# Reshaping a nanobody against a DnaA-like domain

The target is a chromosomal replication initiator DnaA C-terminal domain-containing protein, or possibly one domain of it.

Target sequence: MELEYLIKKVNKHFNCDITQNSRERELVMARAVYFWLAKYTSKKSMKKIGAAVGRDHASVVYALSNLDNWIKWDDFFRVDFETLKMIVLSSYETEKITAESLLYKYNNLVIENDVLKKQLKKYQK

Starting nanobody: DVQLVESGGGLVHPGGSLRLSCAASGRTSSTDAMGWFRQAPGKDREFVAAIRLSYGLTYYADSVQGRFTISRDNDKNSVYLQMNSLKPEDTAVYYCAAKEKFLLLRDAERYDYWGRGTQVTVSS

In silico complex, binder last:
């Protein structure tokens, strides 16, 4: 999944700009959500994930190592994180299976079309 | 700036209900969360409930979960707190507050704008 897409989703969800050069706690927490989503869905290195928001590898490691504690002790943040996670991961999983599903549907439609053409010939004389 | 005006406070018997209103005016587009805090005499101000204006997600303190309901009107300029099954320990001054940044909703010092408060008294 593209990092720019994840940045936009996190920014919209938390009404912020995670690319800002700021250590404000709200931004640190929102960036941690982005780091988690990017690590899970993008297959990119933590260095690349961090660079997309102006942060180094150490900042990514720090945020990810603290994320479990933040969601444990702040149930409101946990709900917000799980909500965004559900939105992003359902979209991600749908995209993975869509190509296979489309090919299956296409093949079935080709077969159905052939059957209908043969049936139509019975009535065209 | 955002201005907040509370109303709907009063005296009610235990088990009764009240509906608080908070009207917001000014640069309301800069805020994404509004909520309610309360302060009883001799106690610290405590979080009661909050609502995220853009998504309508609601958040409650454990002490009011299931009894209080926070909601908003369609234009998002007013927020309401429906308080049911009121108890004497709910007696407090209730303050409306608004927050520009969404996270850390329990933390009163993170809220940017505050109303003057409205008294709620639950007494026999």
């Amino acid at each position: 999944m593209e990092l720019e897409y994840l940045i936009k989703k996190v920014n919209k969800h938390f009404n912020c700009d995670i690319t800002q050069n700021s250590r404000e706690r709200e931004l640190v927490m929102a960036r941690a959500v982005y780091f988690w989503l990017a690590k899970y869905t993008s297959k990119k290195s933590m260095k690349k994930i961090g660079a997309a928001v102006g942060r180094d590898h150490a900042s990514v490691v720090y945020a990810l190592s603290n994320l479990d504690n933040w969601i444990k002790w702040d149930d409101f943040f946990r709900v917000d994180f799980e909500t965004l996670k559900m939105i992003v991961l359902s979209s991600y999983e749908t995209e993975k299976i869509t190509a296979e599903s489309l090919l299956y549907k296409y093949n079935n439609l080709v077969i159905e079309n052939d059957v209908l053409k043969k049936q139509l010939k019975k009535y065209q004389k | 700036d955002v201005q907040l005006v509370e109303s709907g406070g009063g005296l009610v018997h235990p088990g009764g209900s009240l509906r608080l209103s908070c009207a917001a005016s000014g640069r309301t587009s800069s805020t994404d969360a509004m909520g309610w805090f309360r302060q009883a005499p001799g106690k610290d101000r405590e979080f009661v409930a909050a609502i995220r204006l853009s998504y309508g997600l609601t958040y409650y303190a454990d002490s009011v979960q299931g009894r209080f309901t926070i909601s908003r009107d369609n234009d998002k300029n007013s927020v309401y707190l429906q308080m049911n099954s009121l108890k004497p320990e709910d007696t407090a001054v209730y303050y409306c507050a608004a927050k520009e940044k969404f996270l850390l909703l329990r933390d009163a010092e993170r809220y940017d704008y505050w109303g003057r408060g409205t008294q709620v008294t639950v007494s026999s």

The site is mostly helical. It offers hydrophobic side chains (F14, M29, F76, F77), acidic ones (E24, E26, D74, D75, D80), a basic R25 and polar groups around H13 and N15. The nanobody meets it mainly through its CDR2 and CDR3 loops.

Every structure and binding effect described here is computed, not measured. Residues are numbered sequentially along each chain, without an antibody numbering scheme. Each round swaps nanobody residues in the parent, the best design so far, and is compared with it.

## Round 1: R52→Q, F102→Y, R106→I

What happens when one CDR2 and two CDR3 residues change together?

Prediction: The swaps weaken binding. In the parent, R52 hydrogen-bonds to the backbone of target H13, F102 rests against target F14 and D80, and R106 pairs with target D74 and D75 while touching F76. The variant has no reliable pose. Losing two positive charges beside an acidic surface may hurt, but no swap can be singled out.

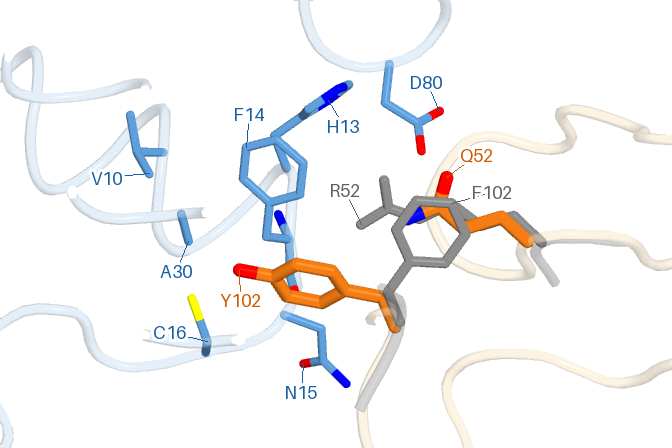
F102→Y and R52→Q laid onto the parent's pose near target H13, F14 and D80, with old side chains gray, new ones orange and target residues blue. Dashes in these pictures mark polar contacts in a single prediction; a bond that most other predictions lack is treated as absent in the text.

## Round 2: S54→T

Does an extra methyl group in CDR2 matter?

Prediction: Binding stays about the same. Neither serine nor threonine keeps steady contact with the target, which probably explains the indifference. The parent keeps S54.

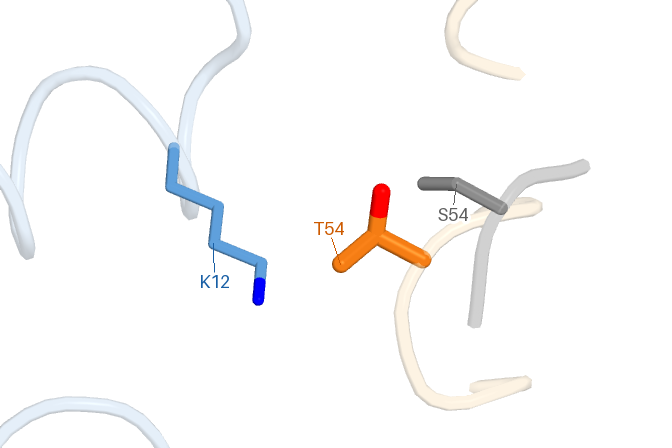
S54→T beside target K12.

## Round 3: R52→I, Y55→F, F102→P

How does a less polar trio fare?

Prediction: Weaker binding, with no dependable pose. Isoleucine cannot make R52's side-chain hydrogen bond, and proline removes F102's ring while constraining CDR3. Y55 only grazes target H13 in the parent. The effects cannot be separated, and the swaps are dropped.

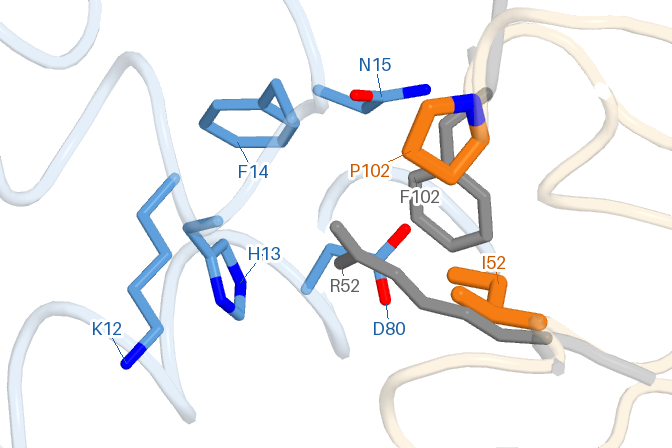
F102→P and R52→I laid onto the parent's pose near target H13, F14 and D80.

## Round 4: Y59→M

Can methionine stand in for this CDR2 tyrosine?

Prediction: The swap weakens binding. Y59 both lies against target F76 and hydrogen-bonds to target D80. Methionine has neither ring nor hydroxyl, a plausible reason why no convincing pose emerges. Y59 stays.

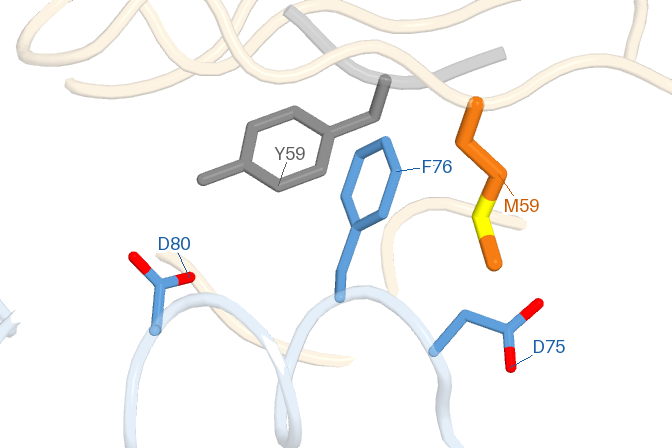
Y59→M near target D75, F76 and D80.

## Round 5: R52→Y

What about changing position 52 alone?

Prediction: Binding weakens, and the pose is uncertain. Tyrosine can donate a hydrogen bond, but may lack the flexibility to reach the target's H13 backbone as arginine does. It also gives up the charge. R52 stays.

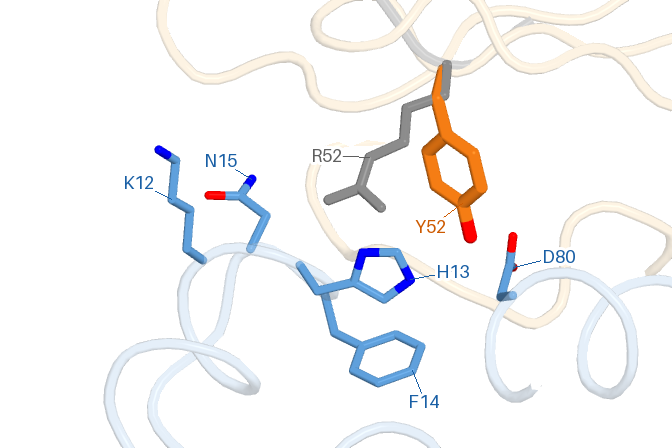
R52→Y laid onto the parent's pose near target H13, F14 and D80.

## Round 6: L57→T

What does a smaller, polar residue do at this CDR2 position?

Prediction: It strengthens binding. L57 only brushes target D80, and T57 has no steady contact, so local contacts do not explain the gain. Elsewhere, the backbone of nanobody S30 gains a hydrogen bond to target N15, and nanobody L103 reaches target A30. T57 is carried forward.

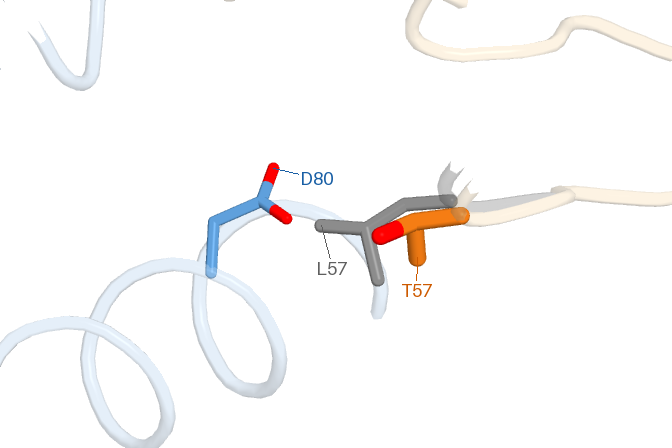
L57→T beside target D80.

## Round 7: Y55→H

How does histidine compare with tyrosine in CDR2?

Prediction: Binding strengthens. Y55 skims target K12 and H13, whereas H55 sits against H13 and hydrogen-bonds to its backbone. The smaller polar ring seems to fit more closely.

The pose shifts too. Nanobody R52 trades its bond to target H13 for a salt bridge with D80, and nanobody Y59 reaches target V79, while nanobody S30 and D32 let go of target N15. H55 joins the parent.

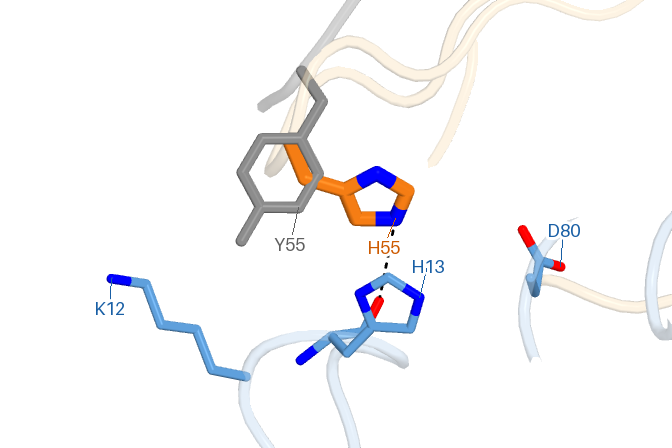
Y55→H near target K12, H13 and D80.

## Round 8: F102→L

Can leucine replace the CDR3 phenylalanine?

Prediction: This greatly weakens binding. F102 now nestles among target F14, E26, A30 and F77. Leucine is also hydrophobic, but may be too small to fill that space in this parent, and the variant finds no reliable pose. The parent is unchanged.

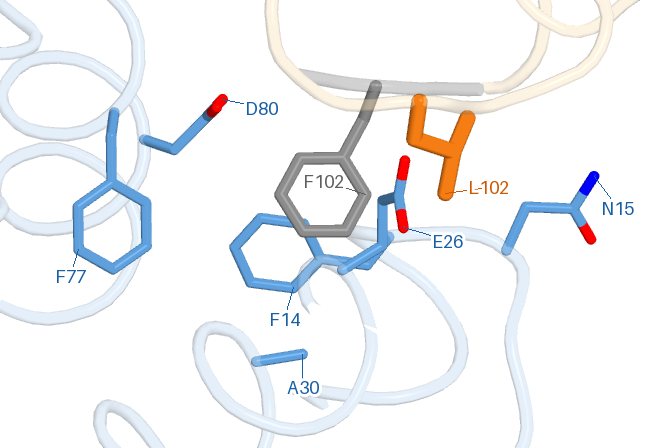
F102→L near target F14, E26, A30 and F77.

## Round 9: L105→R

What follows from another positive charge in CDR3?

Prediction: Much weaker binding. L105 lies on target F76. Arginine gives that up for a salt bridge with target D74, but also approaches the like-charged target R25. As the pose shifts, nanobody K101 loses its salt bridge with target E24, and nanobody D62 nears target D75. These costs seem to outweigh the new pairing here, so L105 stays.

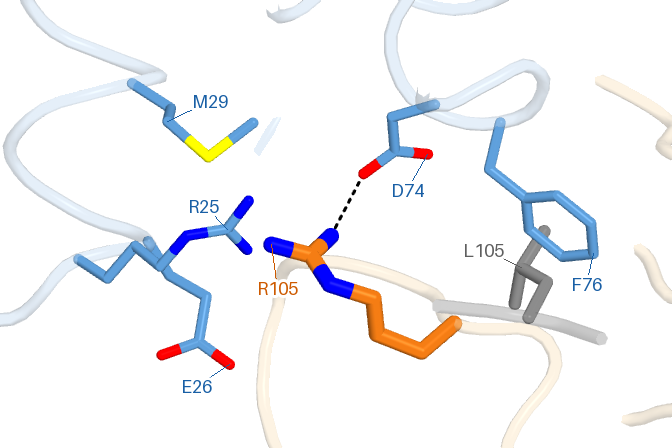
L105→R near target R25, D74 and F76.

## Round 10: D32→N

What if this CDR1 aspartate becomes a neutral amide?

Prediction: Binding weakens sharply. D32 hardly touches target F14 and N15, while N32 hydrogen-bonds to the F14 backbone. However, the pose moves: nanobody F102 leaves target F77, and nanobody L103 leaves target R25 and W73. The new bond may come at the expense of CDR3 packing. The swap is set aside.

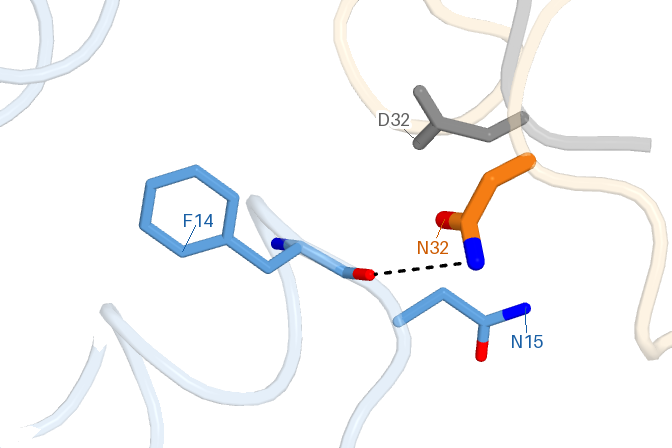
D32→N beside target F14 and N15.

## Round 11: D32→N, F102→L, L105→R

What do those three swaps do together?

Prediction: Combined, they strengthen binding, although each alone is predicted to weaken it greatly. The nanobody settles into a shifted pose. N32 bonds to the target's H13 backbone and touches N15. L102 makes a backbone-to-backbone hydrogen bond with target F14 and fits against C16, E26 and L27. R105 pairs with target E26 as well as D74.

Nanobody S30 regains target N15 and nanobody R52 returns to target H13, though nanobody K101 loses target E24. The swaps appear to support an arrangement that none reaches alone. All three are carried forward.

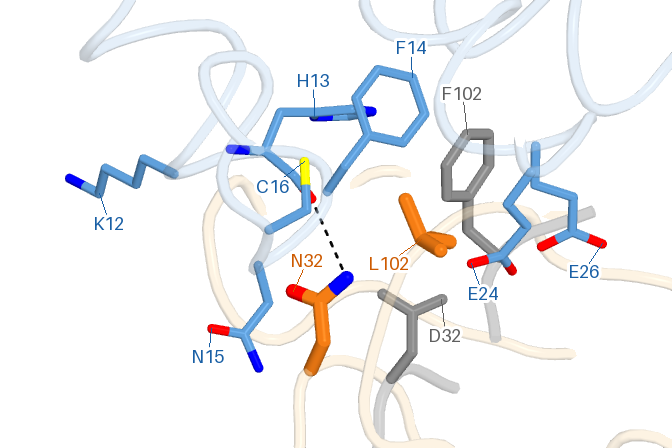
F102→L and D32→N near target H13, F14, N15, C16 and E26.

## Round 12: L103→T

How does threonine fare in the middle of CDR3?

Prediction: It weakens binding severely. L103 sits among target F14, E26, M29 and F77, with its backbone bonded to E26. Shorter and more polar, threonine probably cannot fill this largely hydrophobic pocket, and no trustworthy pose results. L103 stays.

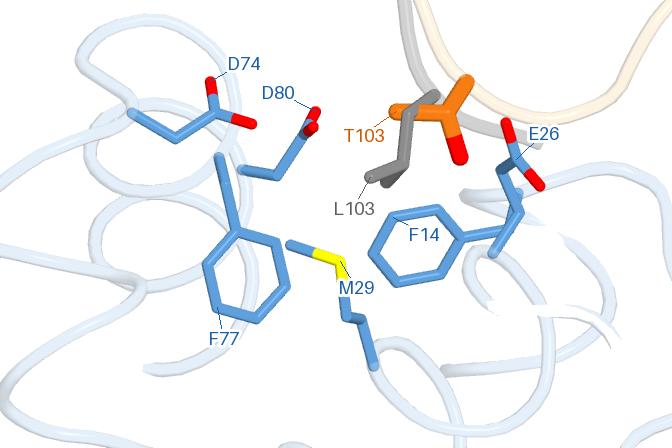
L103→T near target F14, E26, M29 and F77.

## Round 13: L104→I

Does moving a side-chain branch make a difference?

Prediction: The swap strengthens binding. L104 only grazes target F76, while isoleucine packs against it, suggesting a better shape match to the ring. The gain comes despite nanobody R105 moving near the positive target R25. I104 enters the parent.

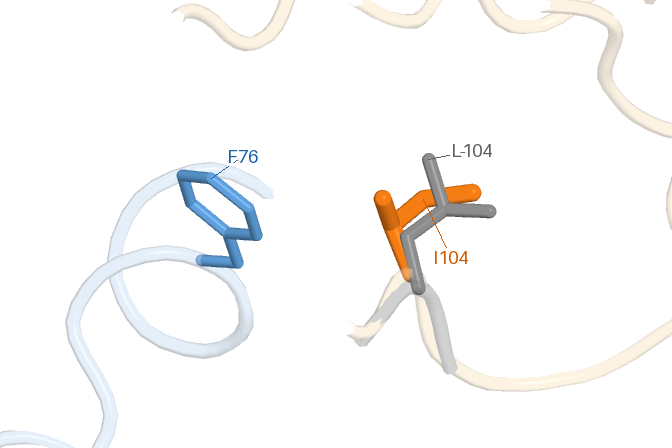
L104→I beside target F76.

## Round 14: K101→W

What does a large aromatic do in place of this CDR3 lysine?

Prediction: Binding weakens. Both residues lie against target N15, so the contacts offer no clear explanation. Losing a positive charge near an acidic surface might contribute. K101 stays.

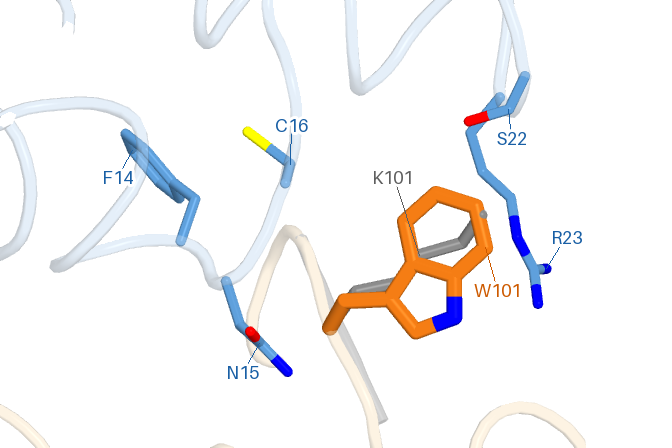
K101→W near target F14, N15 and C16.

## Round 15: N32→S, T58→F, L103→A

What comes of a swap in each CDR?

Prediction: Far weaker binding. S32 still touches target N15 but lacks N32's bond to the H13 backbone. F58, like T58, only skims target V79. A103 keeps target E26 but loses F14, M29 and F77, and nanobody R52 loses its hydrogen bonds to target H13. The emptied pocket is a likely contributor, though the swaps are not isolated. None is kept.

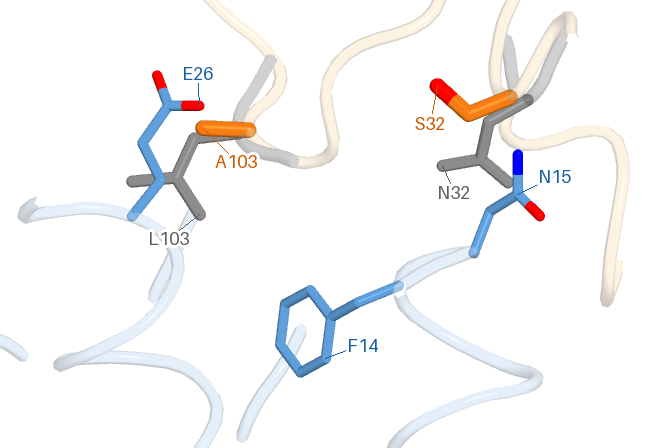
L103→A and N32→S near target F14, N15 and E26, with the old binder laid onto the new pose.

## Round 16: L102→A

Is a methyl group enough at position 102?

Prediction: Trimming the leucine weakens binding. A102 touches target F14 and bonds to E26 through its backbone, but L102's backbone bond with F14 and its packing on C16 and L27 are gone. Nanobody E100 and K101 also lose target N15. Leucine's bulk may hold this stretch of loop in place, and it stays.

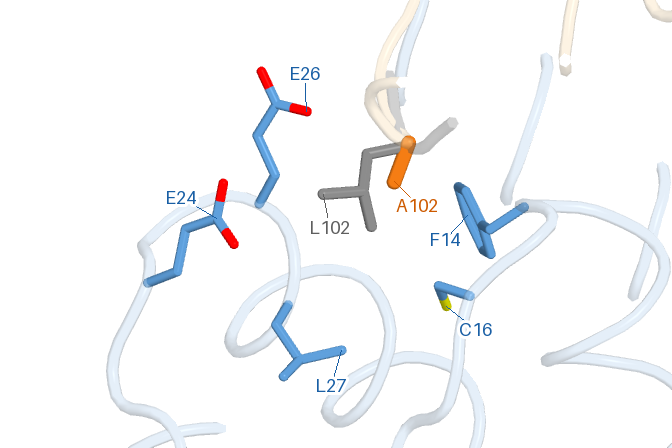
L102→A near target F14, C16, E26 and L27.

## Round 17: S54→G, L103→D, R106→L

How does the nanobody respond to one more acid, one less base and a glycine?

Prediction: Binding weakens greatly. D103 abandons leucine's hydrophobic contacts and puts a negative charge beside target E26. L106 still touches target F76 but cannot form R106's salt bridge with D75. G54 only grazes target K12, where S54 packs. The pose shifts, with nanobody I104 moving onto target M29 and F77. Both charge changes look unfavorable, but their shares are unknown. The parent stands.

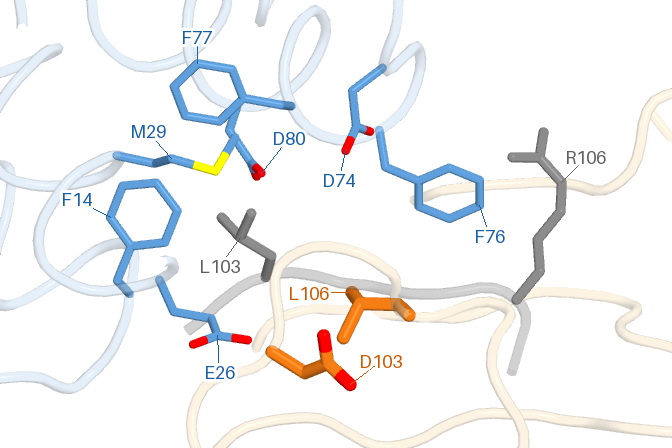
L103→D and R106→L near target E26, M29, F76 and F77.

## Round 18: L103→V

Will a smaller hydrophobic residue serve at position 103?

Prediction: Valine weakens binding substantially. It keeps the packing and backbone bond with target E26 but no longer reaches F14, M29 or F77. Nanobody N32 and R52 also lose their bonds to the target's H13 backbone. The pocket seems to need leucine's length as well as its hydrophobicity, so L103 stays.

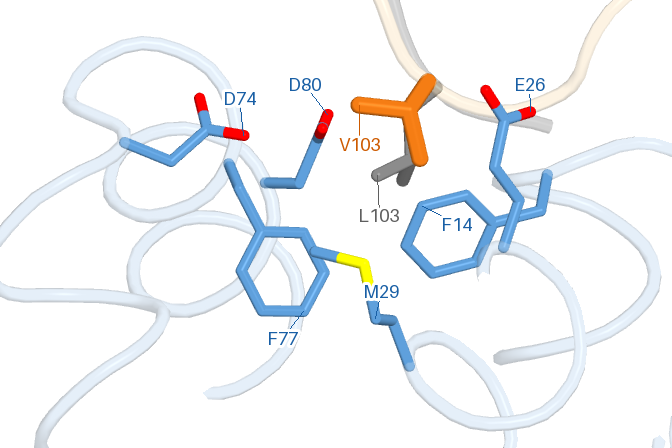
L103→V near target F14, E26, M29 and F77.

## The best design

The best design comes from round 13 and carries D32→N, Y55→H, L57→T, F102→L, L104→I and L105→R. It is predicted to bind much more strongly than the start, with a confidently modelled interface.

Final sequence: DVQLVESGGGLVHPGGSLRLSCAASGRTSSTNAMGWFRQAPGKDREFVAAIRLSHGTTYYADSVQGRFTISRDNDKNSVYLQMNSLKPEDTAVYYCAAKEKLLIRRDAERYDYWGRGTQVTVSS

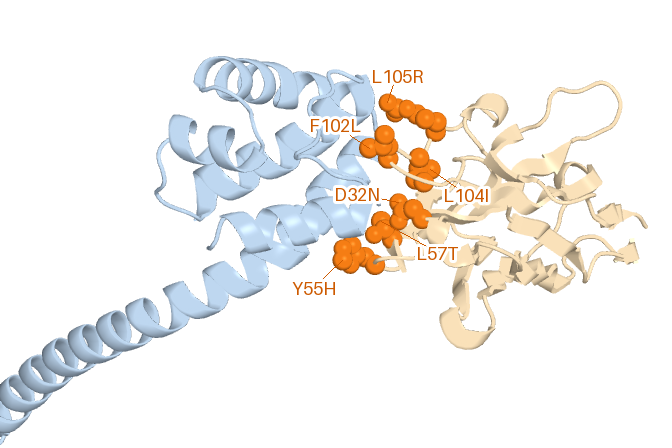
The final complex, with the target pale blue, the nanobody pale orange and side chains that differ from the start as orange spheres.

## What this target wants

The predictions favor a hydrophobic core, with nanobody L103 filling the pocket between target F14, M29 and F77. Target F76 is covered by the nanobody's framework F47, along with Y59, I104 and R106. Position 59 does better with tyrosine, which also bonds to target D80, than with methionine.

Along target K12 to N15, the predictions favor polar partners: nanobody N32, R52 and H55, supported by the backbones of S30, E100 and L102. Arginines suit the acidic rim, with nanobody R52 pairing with target D80, R105 with E26 and D74, R106 with D75, and R110 with E26. Threonine is preferred to leucine at nanobody position 57, and lysine to tryptophan at 101.

The predictions argue against shortening L103 or making it polar, trimming L102 to alanine, and replacing R52. Placing an acid beside target E26 also looks risky. Nanobody N32, L102 and R105 are favored as a set, so avoid introducing any one of them alone.